# Designing a minibinder against a DUF2147 domain-containing protein

The target is a DUF2147 domain-containing protein from Chitinophaga.

Target sequence: MKISMQRGVAMLTLILGLFSTNAFSQSPDKINGEWINDQHDKKILFHKAGDGTYEGEMIWSKETKAKPGQTIIKGLKYKDNKYTGGQLYLPARDEWVKCSAVLKNDNTLEITGSKSMFSKTVTWTK

Starting minibinder, the initial lead: ESELARLYKMPLNRESMEHAIKVLMRLAKNGTPEERAESRAGLREAREFLGPEIFAELVAAAQ

Computed backbone of the complex, before any changes:
Amino acid sequence: MKISMQRGVAMLTLILGLFSTNAFSQSPDKINGEWINDQHDKKILFHKAGDGTYEGEMIWSKETKAKPGQTIIKGLKYKDNKYTGGQLYLPARDEWVKCSAVLKNDNTLEITGSKSMFSKTVTWTK
Amino acid sequence: ESELARLYKMPLNRESMEHAIKVLMRLAKNGTPEERAESRAGLREAREFLGPEIFAELVAAAQ
Repeated sequence: MKISMQRGVAMLTLILGLFSTNAFSQSPDKINGEWINDQHDKKILFHKAGDGTYEGEMIWSKETKAKPGQTIIKGLKYKDNKYTGGQLYLPARDEWVKCSAVLKNDNTLEITGSKSMFSKTVTWTK
Repeated sequence: ESELARLYKMPLNRESMEHAIKVLMRLAKNGTPEERAESRAGLREAREFLGPEIFAELVAAAQ
């Protein structure tokens, strides 16, 4: 009985220590949710994927080239107040290009696609 | 290292893109046959990726 009680207390302490993380910062998760582009003809839904990267799905488009719910941004990793290392799908070109993003504030997201020596930034709002 | 290869190492910002366009346009006109072919292909890709409006802005700024 005494050995079982000590093991139970040690397990509870370890479990409580594991759940007492400093994971209260949600700044990287502020990208999550619905955004509309500056032309108001596309909406993207961001969420955190199972591997910890951020993904964006086209949930609405005035054009019909991309299917609703199609993943068009993937692999974004948060580092140094930026989302980098991702890929962006361009439906008109059937091509993935490099992607990064910056939250300018809670309601303004800049998404940059780049290929070769050129880049293009589109502003999204919520 | 060639001038074209150095363009791929530049940081991605507006000033660097204007410089890249300027170099590509010069090589498309005055380069070796290989440089002309490569730079013309690079200009076509830039226009298709950026779209005609942004590409025209960079061309105007690079002149």

All structures and binding outcomes here are computed predictions, and none has been tested by experiment.

## Variant 1: L24G

Will L24G let the binder engage the target more strongly?

Prediction: No, far less strongly. Leu24, in the binder's second helix, only grazes target Phe118, yet with glycine there the complex cannot be modelled reliably. Glycine removes the side chain and favors helices poorly, so the damage may be to the binder's own fold.

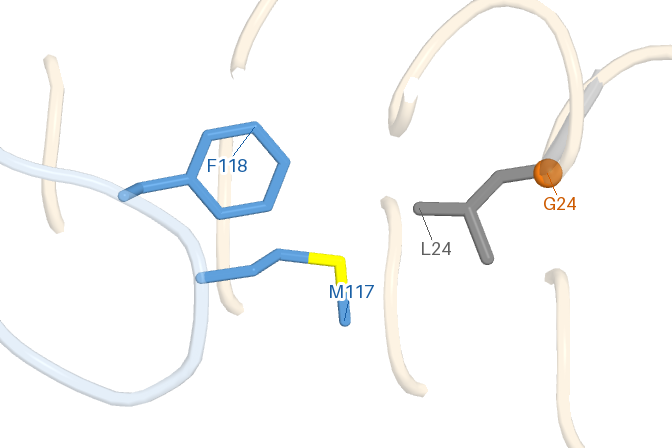
L24G laid onto the current lead's pose near target Met117 and Phe118, with the old side chain gray, the new residue orange and the target blue. Here and below, any dashes link polar atoms that lie close in one sampled model; only those that persist from model to model count as bonds in the text.

## Variant 2: S2T

How would you characterise the impact of S2T on the bound state?

Prediction: It is essentially unaltered. Position 2 lies in a loop at the binder's N-terminus, where neither serine nor threonine holds a steady contact with the target. The replacement is not kept.

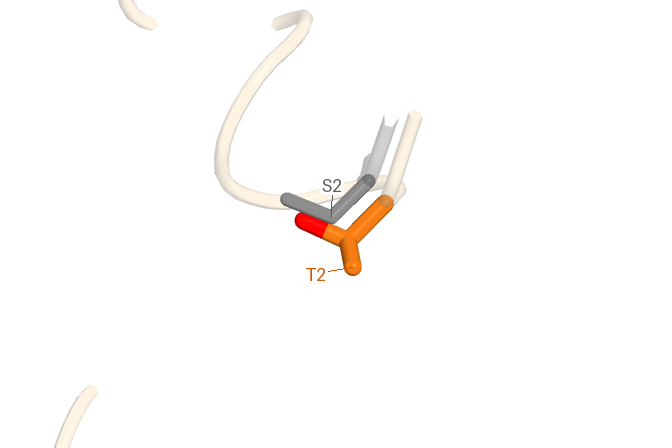
S2T, with no target residue close enough to be drawn.

## Variant 3: A46I

Does A46I leave binding better or worse than in the current lead?

Prediction: Much worse. Ala46, in the binder's third helix, rests against target Phe118, while the isoleucine variant finds no dependable binding position. A larger, branched side chain probably takes up room that the ring needs.

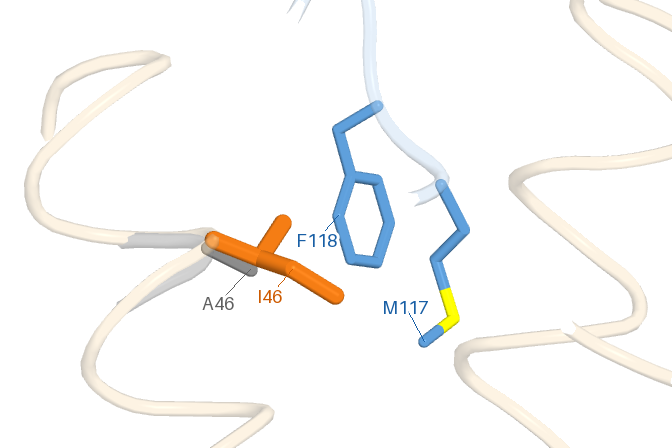
A46I laid onto the current lead's pose, with target Met117 and Phe118.

## Variant 4: L7S

Up, down or flat: binding after L7S?

Prediction: Down. Leu7, in the binder's first helix, lies against Met117 in a target loop. With serine, the binder's placement becomes uncertain, plausibly because a small polar group cannot cover the greasy methionine.

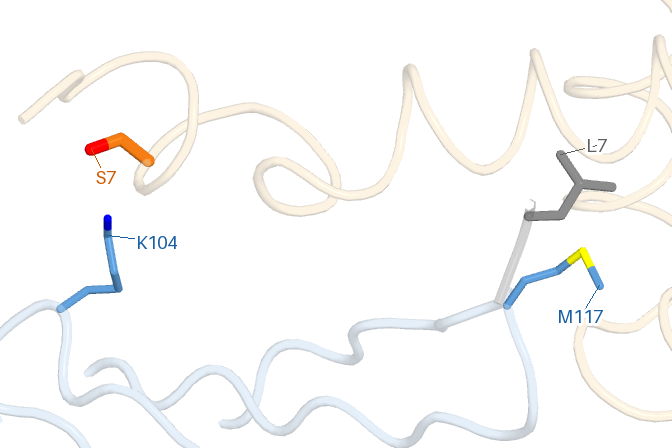
L7S laid onto the current lead's pose, with target Lys104 and Met117.

## Variant 5: M17V

Will M17V give the binder a stronger hold on the target?

Prediction: No, a far weaker one. From the second helix, binder Met17 reaches Phe118 and Ser119 on a target strand. The valine variant yields no trustworthy complex. Valine is also hydrophobic, so methionine's length and flexibility are probably what matter.

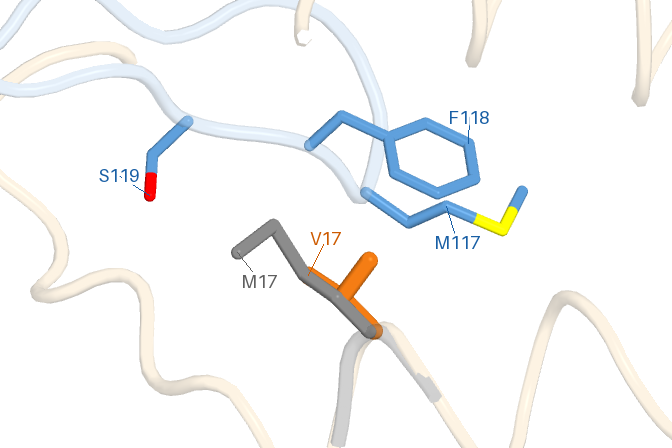
M17V laid onto the current lead's pose, with target Met117, Phe118 and Ser119.

## Variant 6: E45Q+E48S

What does E45Q+E48S do to the bound state?

Prediction: It destabilises it. In the binder's third helix, Glu45 forms salt bridges with target Arg93 and Lys115, and Glu48 also pairs with Arg93. With both neutralised, the binder no longer docks convincingly. Negative charge seems useful against this basic patch, though neither replacement is tested alone.

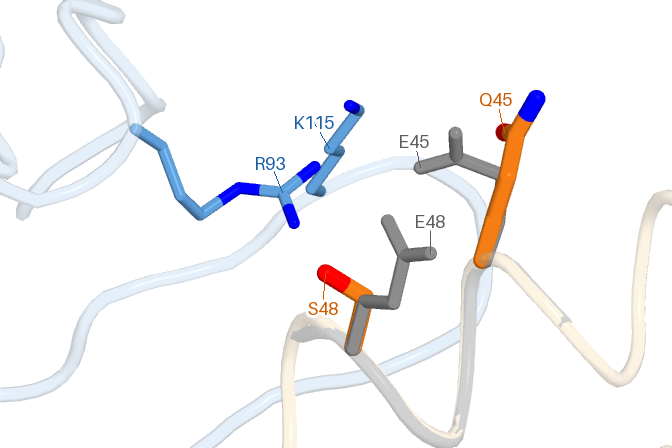
E45Q+E48S laid onto the current lead's pose, with target Arg93 and Lys115.

## Variant 7: I21T+L24V

Is binding better or worse with I21T+L24V than in the current lead?

Prediction: Worse. In the second helix, binder Ile21 presses on target Phe118 and Leu24 brushes it. The variant has no well-defined binding mode. Both replacements are smaller and threonine is polar, which may erode the hydrophobic lining around the ring, but their effects cannot be separated.

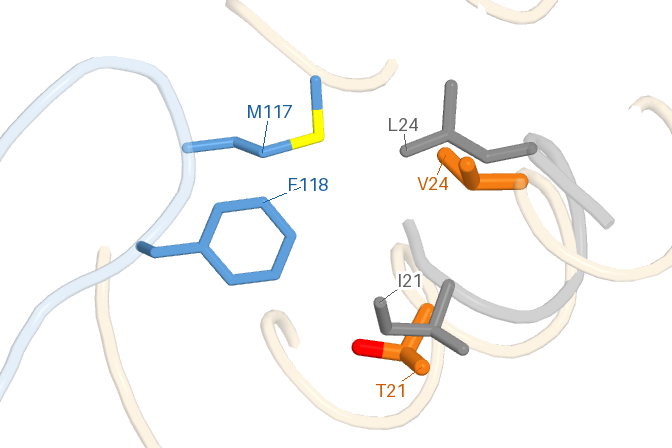
I21T+L24V, with target Met117 and Phe118.

## Variant 8: Y8R

Up, down or flat: binding after Y8R?

Prediction: Up. Tyr8, in the binder's first helix, lies against target Ser116 and Met117, whereas arginine touches them only lightly. These contacts do not explain the gain, although a flexible, water-friendly side chain may suit this spot better than a rigid ring. Y8R is carried into the current lead.

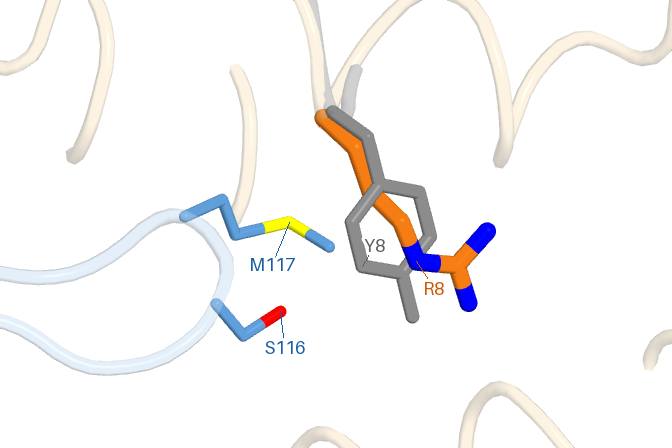
Y8R, with target Ser116 and Met117.

## Variant 9: R8F+L12H

Will R8F+L12H let the binder engage the target more strongly?

Prediction: No, less strongly. Phenylalanine at binder position 8 restores close packing with target Ser116 and Met117. In the following binder loop, His12 keeps leucine's contacts with target Met117, Phe118 and Ser119 and adds a hydrogen bond to the Ser116 backbone. More contact is therefore no guarantee of a better prediction. The returning ring, the polar histidine or both could be responsible.

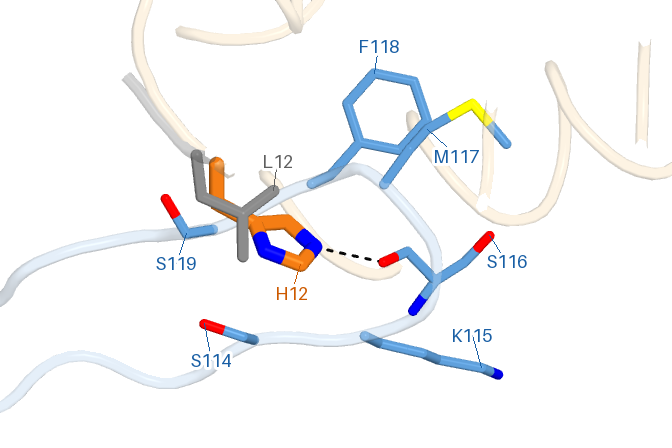
L12H, with the target stretch from Ser114 to Ser119.

## Variant 10: G42L

How would you characterise the impact of G42L on the bound state?

Prediction: The bound state is stabilised. Gly42, in the binder's third helix, has no steady target contact, while leucine just reaches target Ser116, Met117 and Phe118. Elsewhere, binder Leu58 loses its contact with Phe118. With such light new contacts, the benefit may come partly from firming up the helix by replacing a glycine. G42L joins Y8R in the current lead.

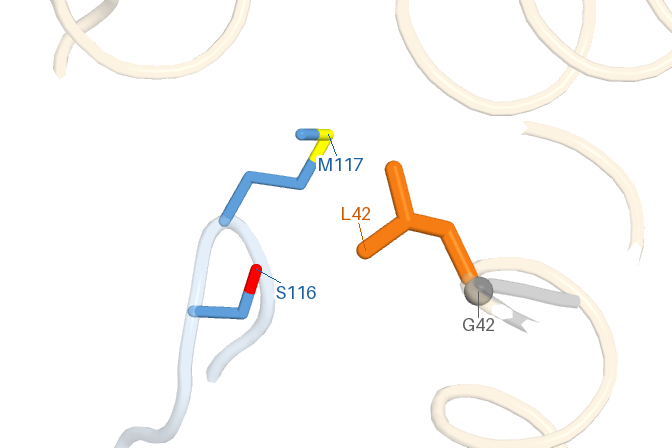
G42L, with target Ser116 and Met117.

## Variant 11: L12I+N13S

Does L12I+N13S leave binding better or worse than in the current lead?

Prediction: Better. In the binder loop, Ile12 sits against target Met117 and Phe118 as leucine did, and position 13 has no lasting target contact before or after. Binder Ala20, in the second helix, comes into contact with Phe118, hinting at a subtly closer fit. Neither replacement can be credited alone, and both enter the current lead.

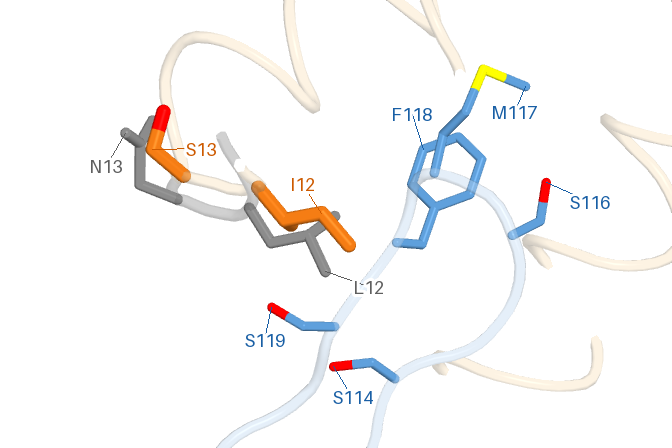
L12I+N13S, with target Ser114 and Ser116 through Ser119.

## Variant 12: E48D

Up, down or flat: binding after E48D?

Prediction: Flat. The shorter aspartate gives up binder Glu48's salt bridge and only skims target Arg93. That bridge appears dispensable, at least while position 48 stays acidic and binder Glu45 remains. The current lead keeps Glu48.

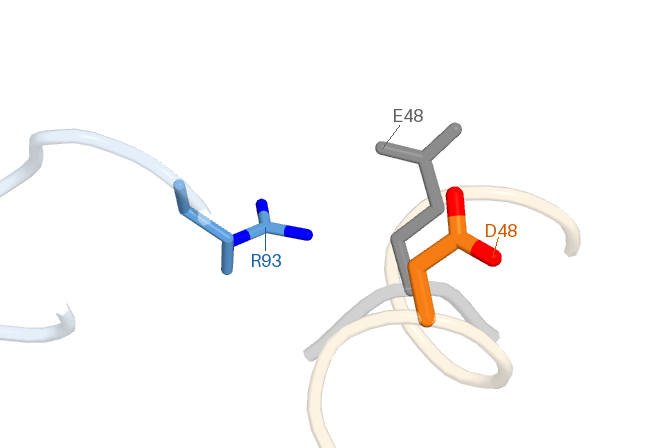
E48D, with target Arg93.

## Variant 13: I12P

Will I12P strengthen the binder's hold on the target?

Prediction: No, it weakens it. Binder Ile12 covers target Met117 and Phe118, whereas proline meets Phe118 and Ser119. Losing the methionine contact may be costly, and proline may also constrain the loop awkwardly.

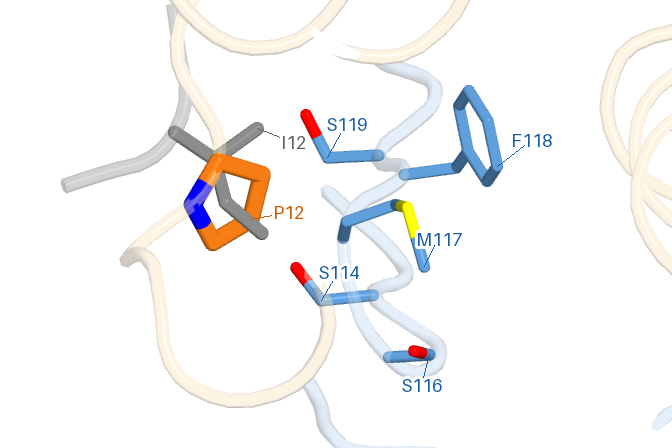
I12P, with target Ser114 and Ser116 through Ser119.

## Variant 14: L7Y

What effect does L7Y have on the bound state?

Prediction: The bound state is destabilised. Tyrosine at binder position 7 contacts target Met117 just as leucine does, so the contacts offer no clear reason. Since serine also fares worse, the position seems to prefer a medium-sized aliphatic side chain.

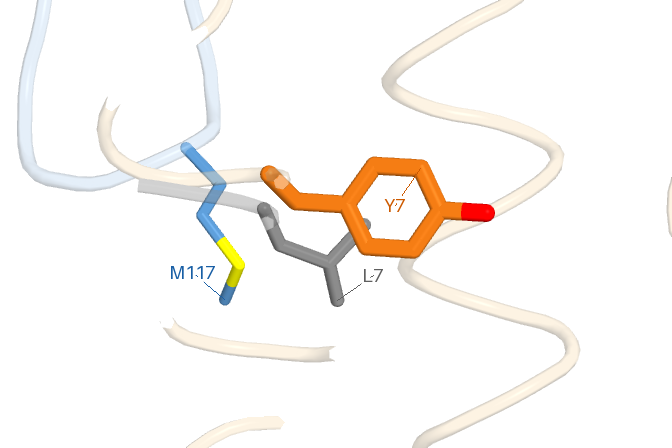
L7Y, with target Met117.

## Variant 15: F49H

Is binding better or worse with F49H than in the current lead?

Prediction: Much worse. Phe49, in the binder's third helix, nestles among target strand residues Leu90, Val97, Gly113, Ser114, Lys115, Phe118 and Ser119. With histidine, no reliable complex emerges. A smaller, polar ring is probably a poor match for this largely nonpolar surface.

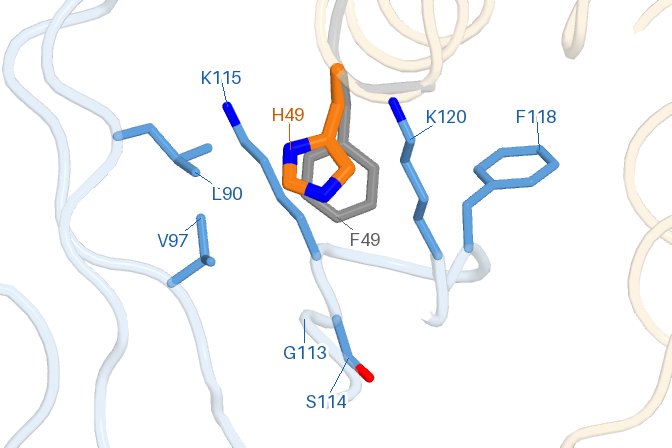
F49H laid onto the current lead's pose, with target residues including Leu90, Val97, Lys115 and Phe118.

## Variant 16: I12T

Up, down or flat: binding after I12T?

Prediction: Down. Threonine preserves binder Ile12's contacts with target Met117 and Phe118 and adds a hydrogen bond to Ser119. As in the variant containing His12, a new hydrogen bond accompanies a poorer result, suggesting that ample nonpolar surface matters more here.

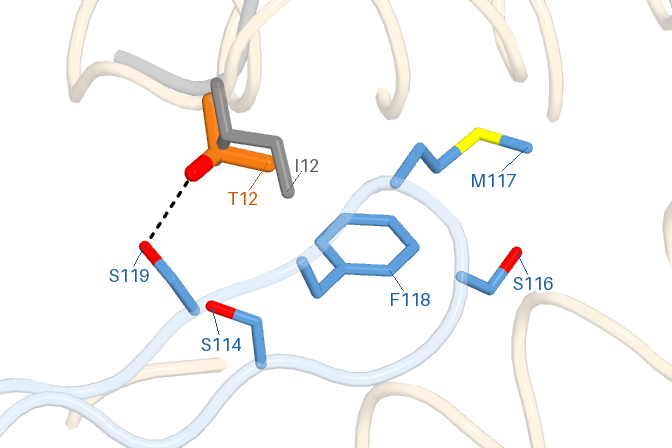
I12T, with target Ser114 and Ser116 through Ser119.

## Variant 17: L7F+F49W

Will L7F+F49W let the binder engage the target more strongly?

Prediction: No, far less strongly. Binder Phe7 still meets target Met117. Trp49 keeps target Leu90, Gly113, Lys115 and Phe118, reaches Lys120 and hydrogen-bonds to the Phe118 backbone, but loses Val97, Ser114 and Ser119. Binder Leu50 also loses its backbone hydrogen bond to target Lys120. Tryptophan may be too large to seat as phenylalanine does, though a ring at position 7 could share the blame, given L7Y.

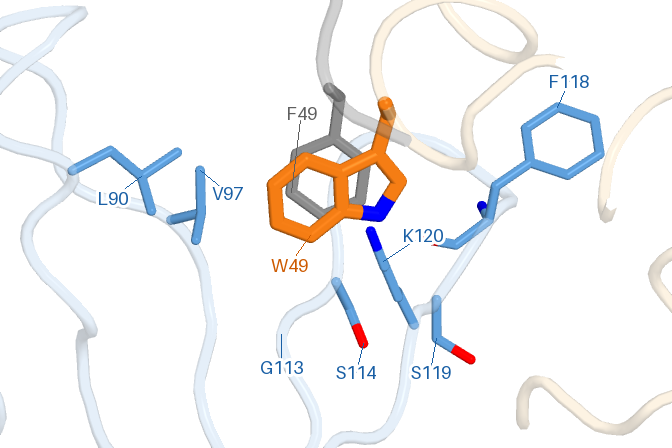
F49W, with target residues including Leu90, Val97, Phe118 and Lys120.

## Variant 18: L7Y+A46E

How would you characterise the impact of L7Y+A46E on the bound state?

Prediction: The bound state is greatly destabilised. In the current lead, binder Leu7 meets target Met117 and Ala46 meets target Phe118, but this variant cannot be placed with confidence. L7Y alone costs less, so A46E probably adds to the loss by crowding the ring with a larger, charged group.

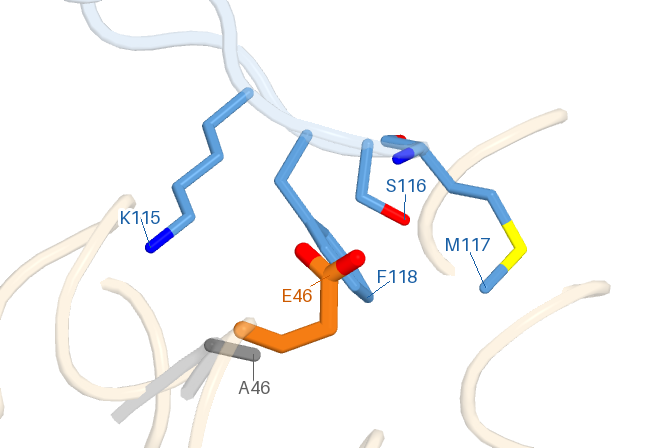
A46E laid onto the current lead's pose, with target Lys115 through Phe118.

## Variant 19: I21V

Does I21V leave binding better or worse than in the current lead?

Prediction: Neither; binding looks about equal. Valine at binder position 21 rests on target Phe118 as isoleucine does, so slight trimming seems tolerated if the side chain stays hydrophobic. The current lead keeps Ile21.

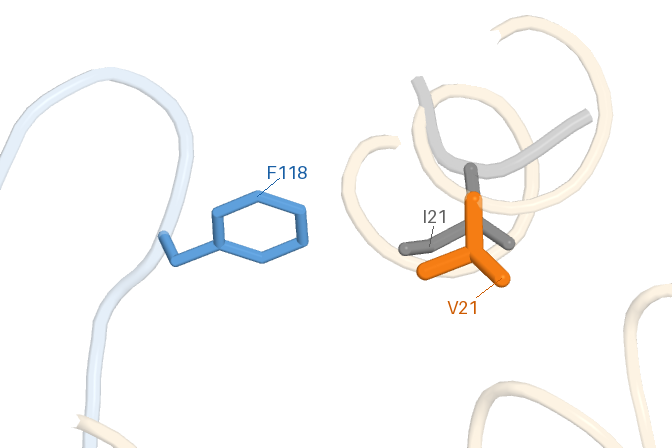
I21V, with target Phe118.

## The best design

The best design carries Y8R+L12I+N13S+G42L. It is predicted to bind far better than the starting design, and its interface is modelled with confidence.

Final sequence: ESELARLRKMPISRESMEHAIKVLMRLAKNGTPEERAESRALLREAREFLGPEIFAELVAAAQ

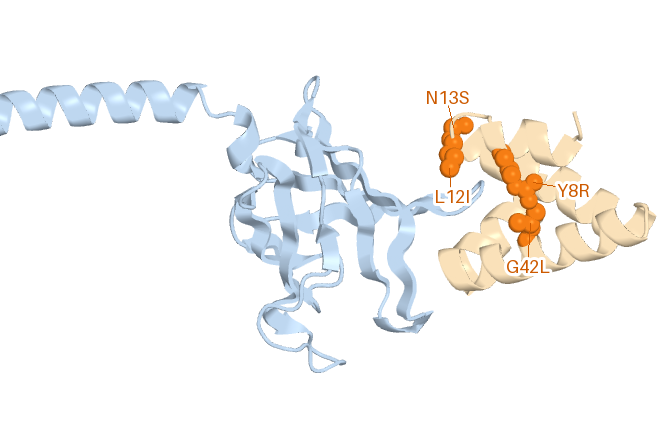
The whole final complex, with the target pale blue, the binder pale orange and side chains that differ from the start as orange spheres.

## What this target wants from a binder

The predictions favor a hydrophobic cradle around target Met117 and Phe118. In the final model, binder Leu7, Arg8, Ile12 and Ala20 cover Met117, while Ile12, Met17, Ala20, Ile21, Leu24, Ala46, Phe49, Leu50 and Leu58 surround Phe118. Binder Phe49 also reaches across to target Leu90 and Val97, and Leu50 and Ile54 engage target Lys120.

Side-chain size appears as important as hydrophobicity. The models prefer phenylalanine at binder position 49, a small alanine at 46, a long methionine at 17, leucine at 7 and 24, and isoleucine or valine at 21. They also favor isoleucine at 12 paired with serine at 13, arginine over tyrosine at 8, and leucine over glycine at 42, although Leu42 has no firm target contact in the final model. Acidic residues at 45 and 48 suit target Arg93 and Lys115, with either glutamate or aspartate accepted at 48.

The predictions argue against enlarging position 46, putting a ring or serine at 7, substantially shortening 17 or 24, swapping Phe49 for histidine and probably tryptophan, or neutralising both acids. At position 12, they disfavor proline and the trade of nonpolar surface for a hydrogen bond.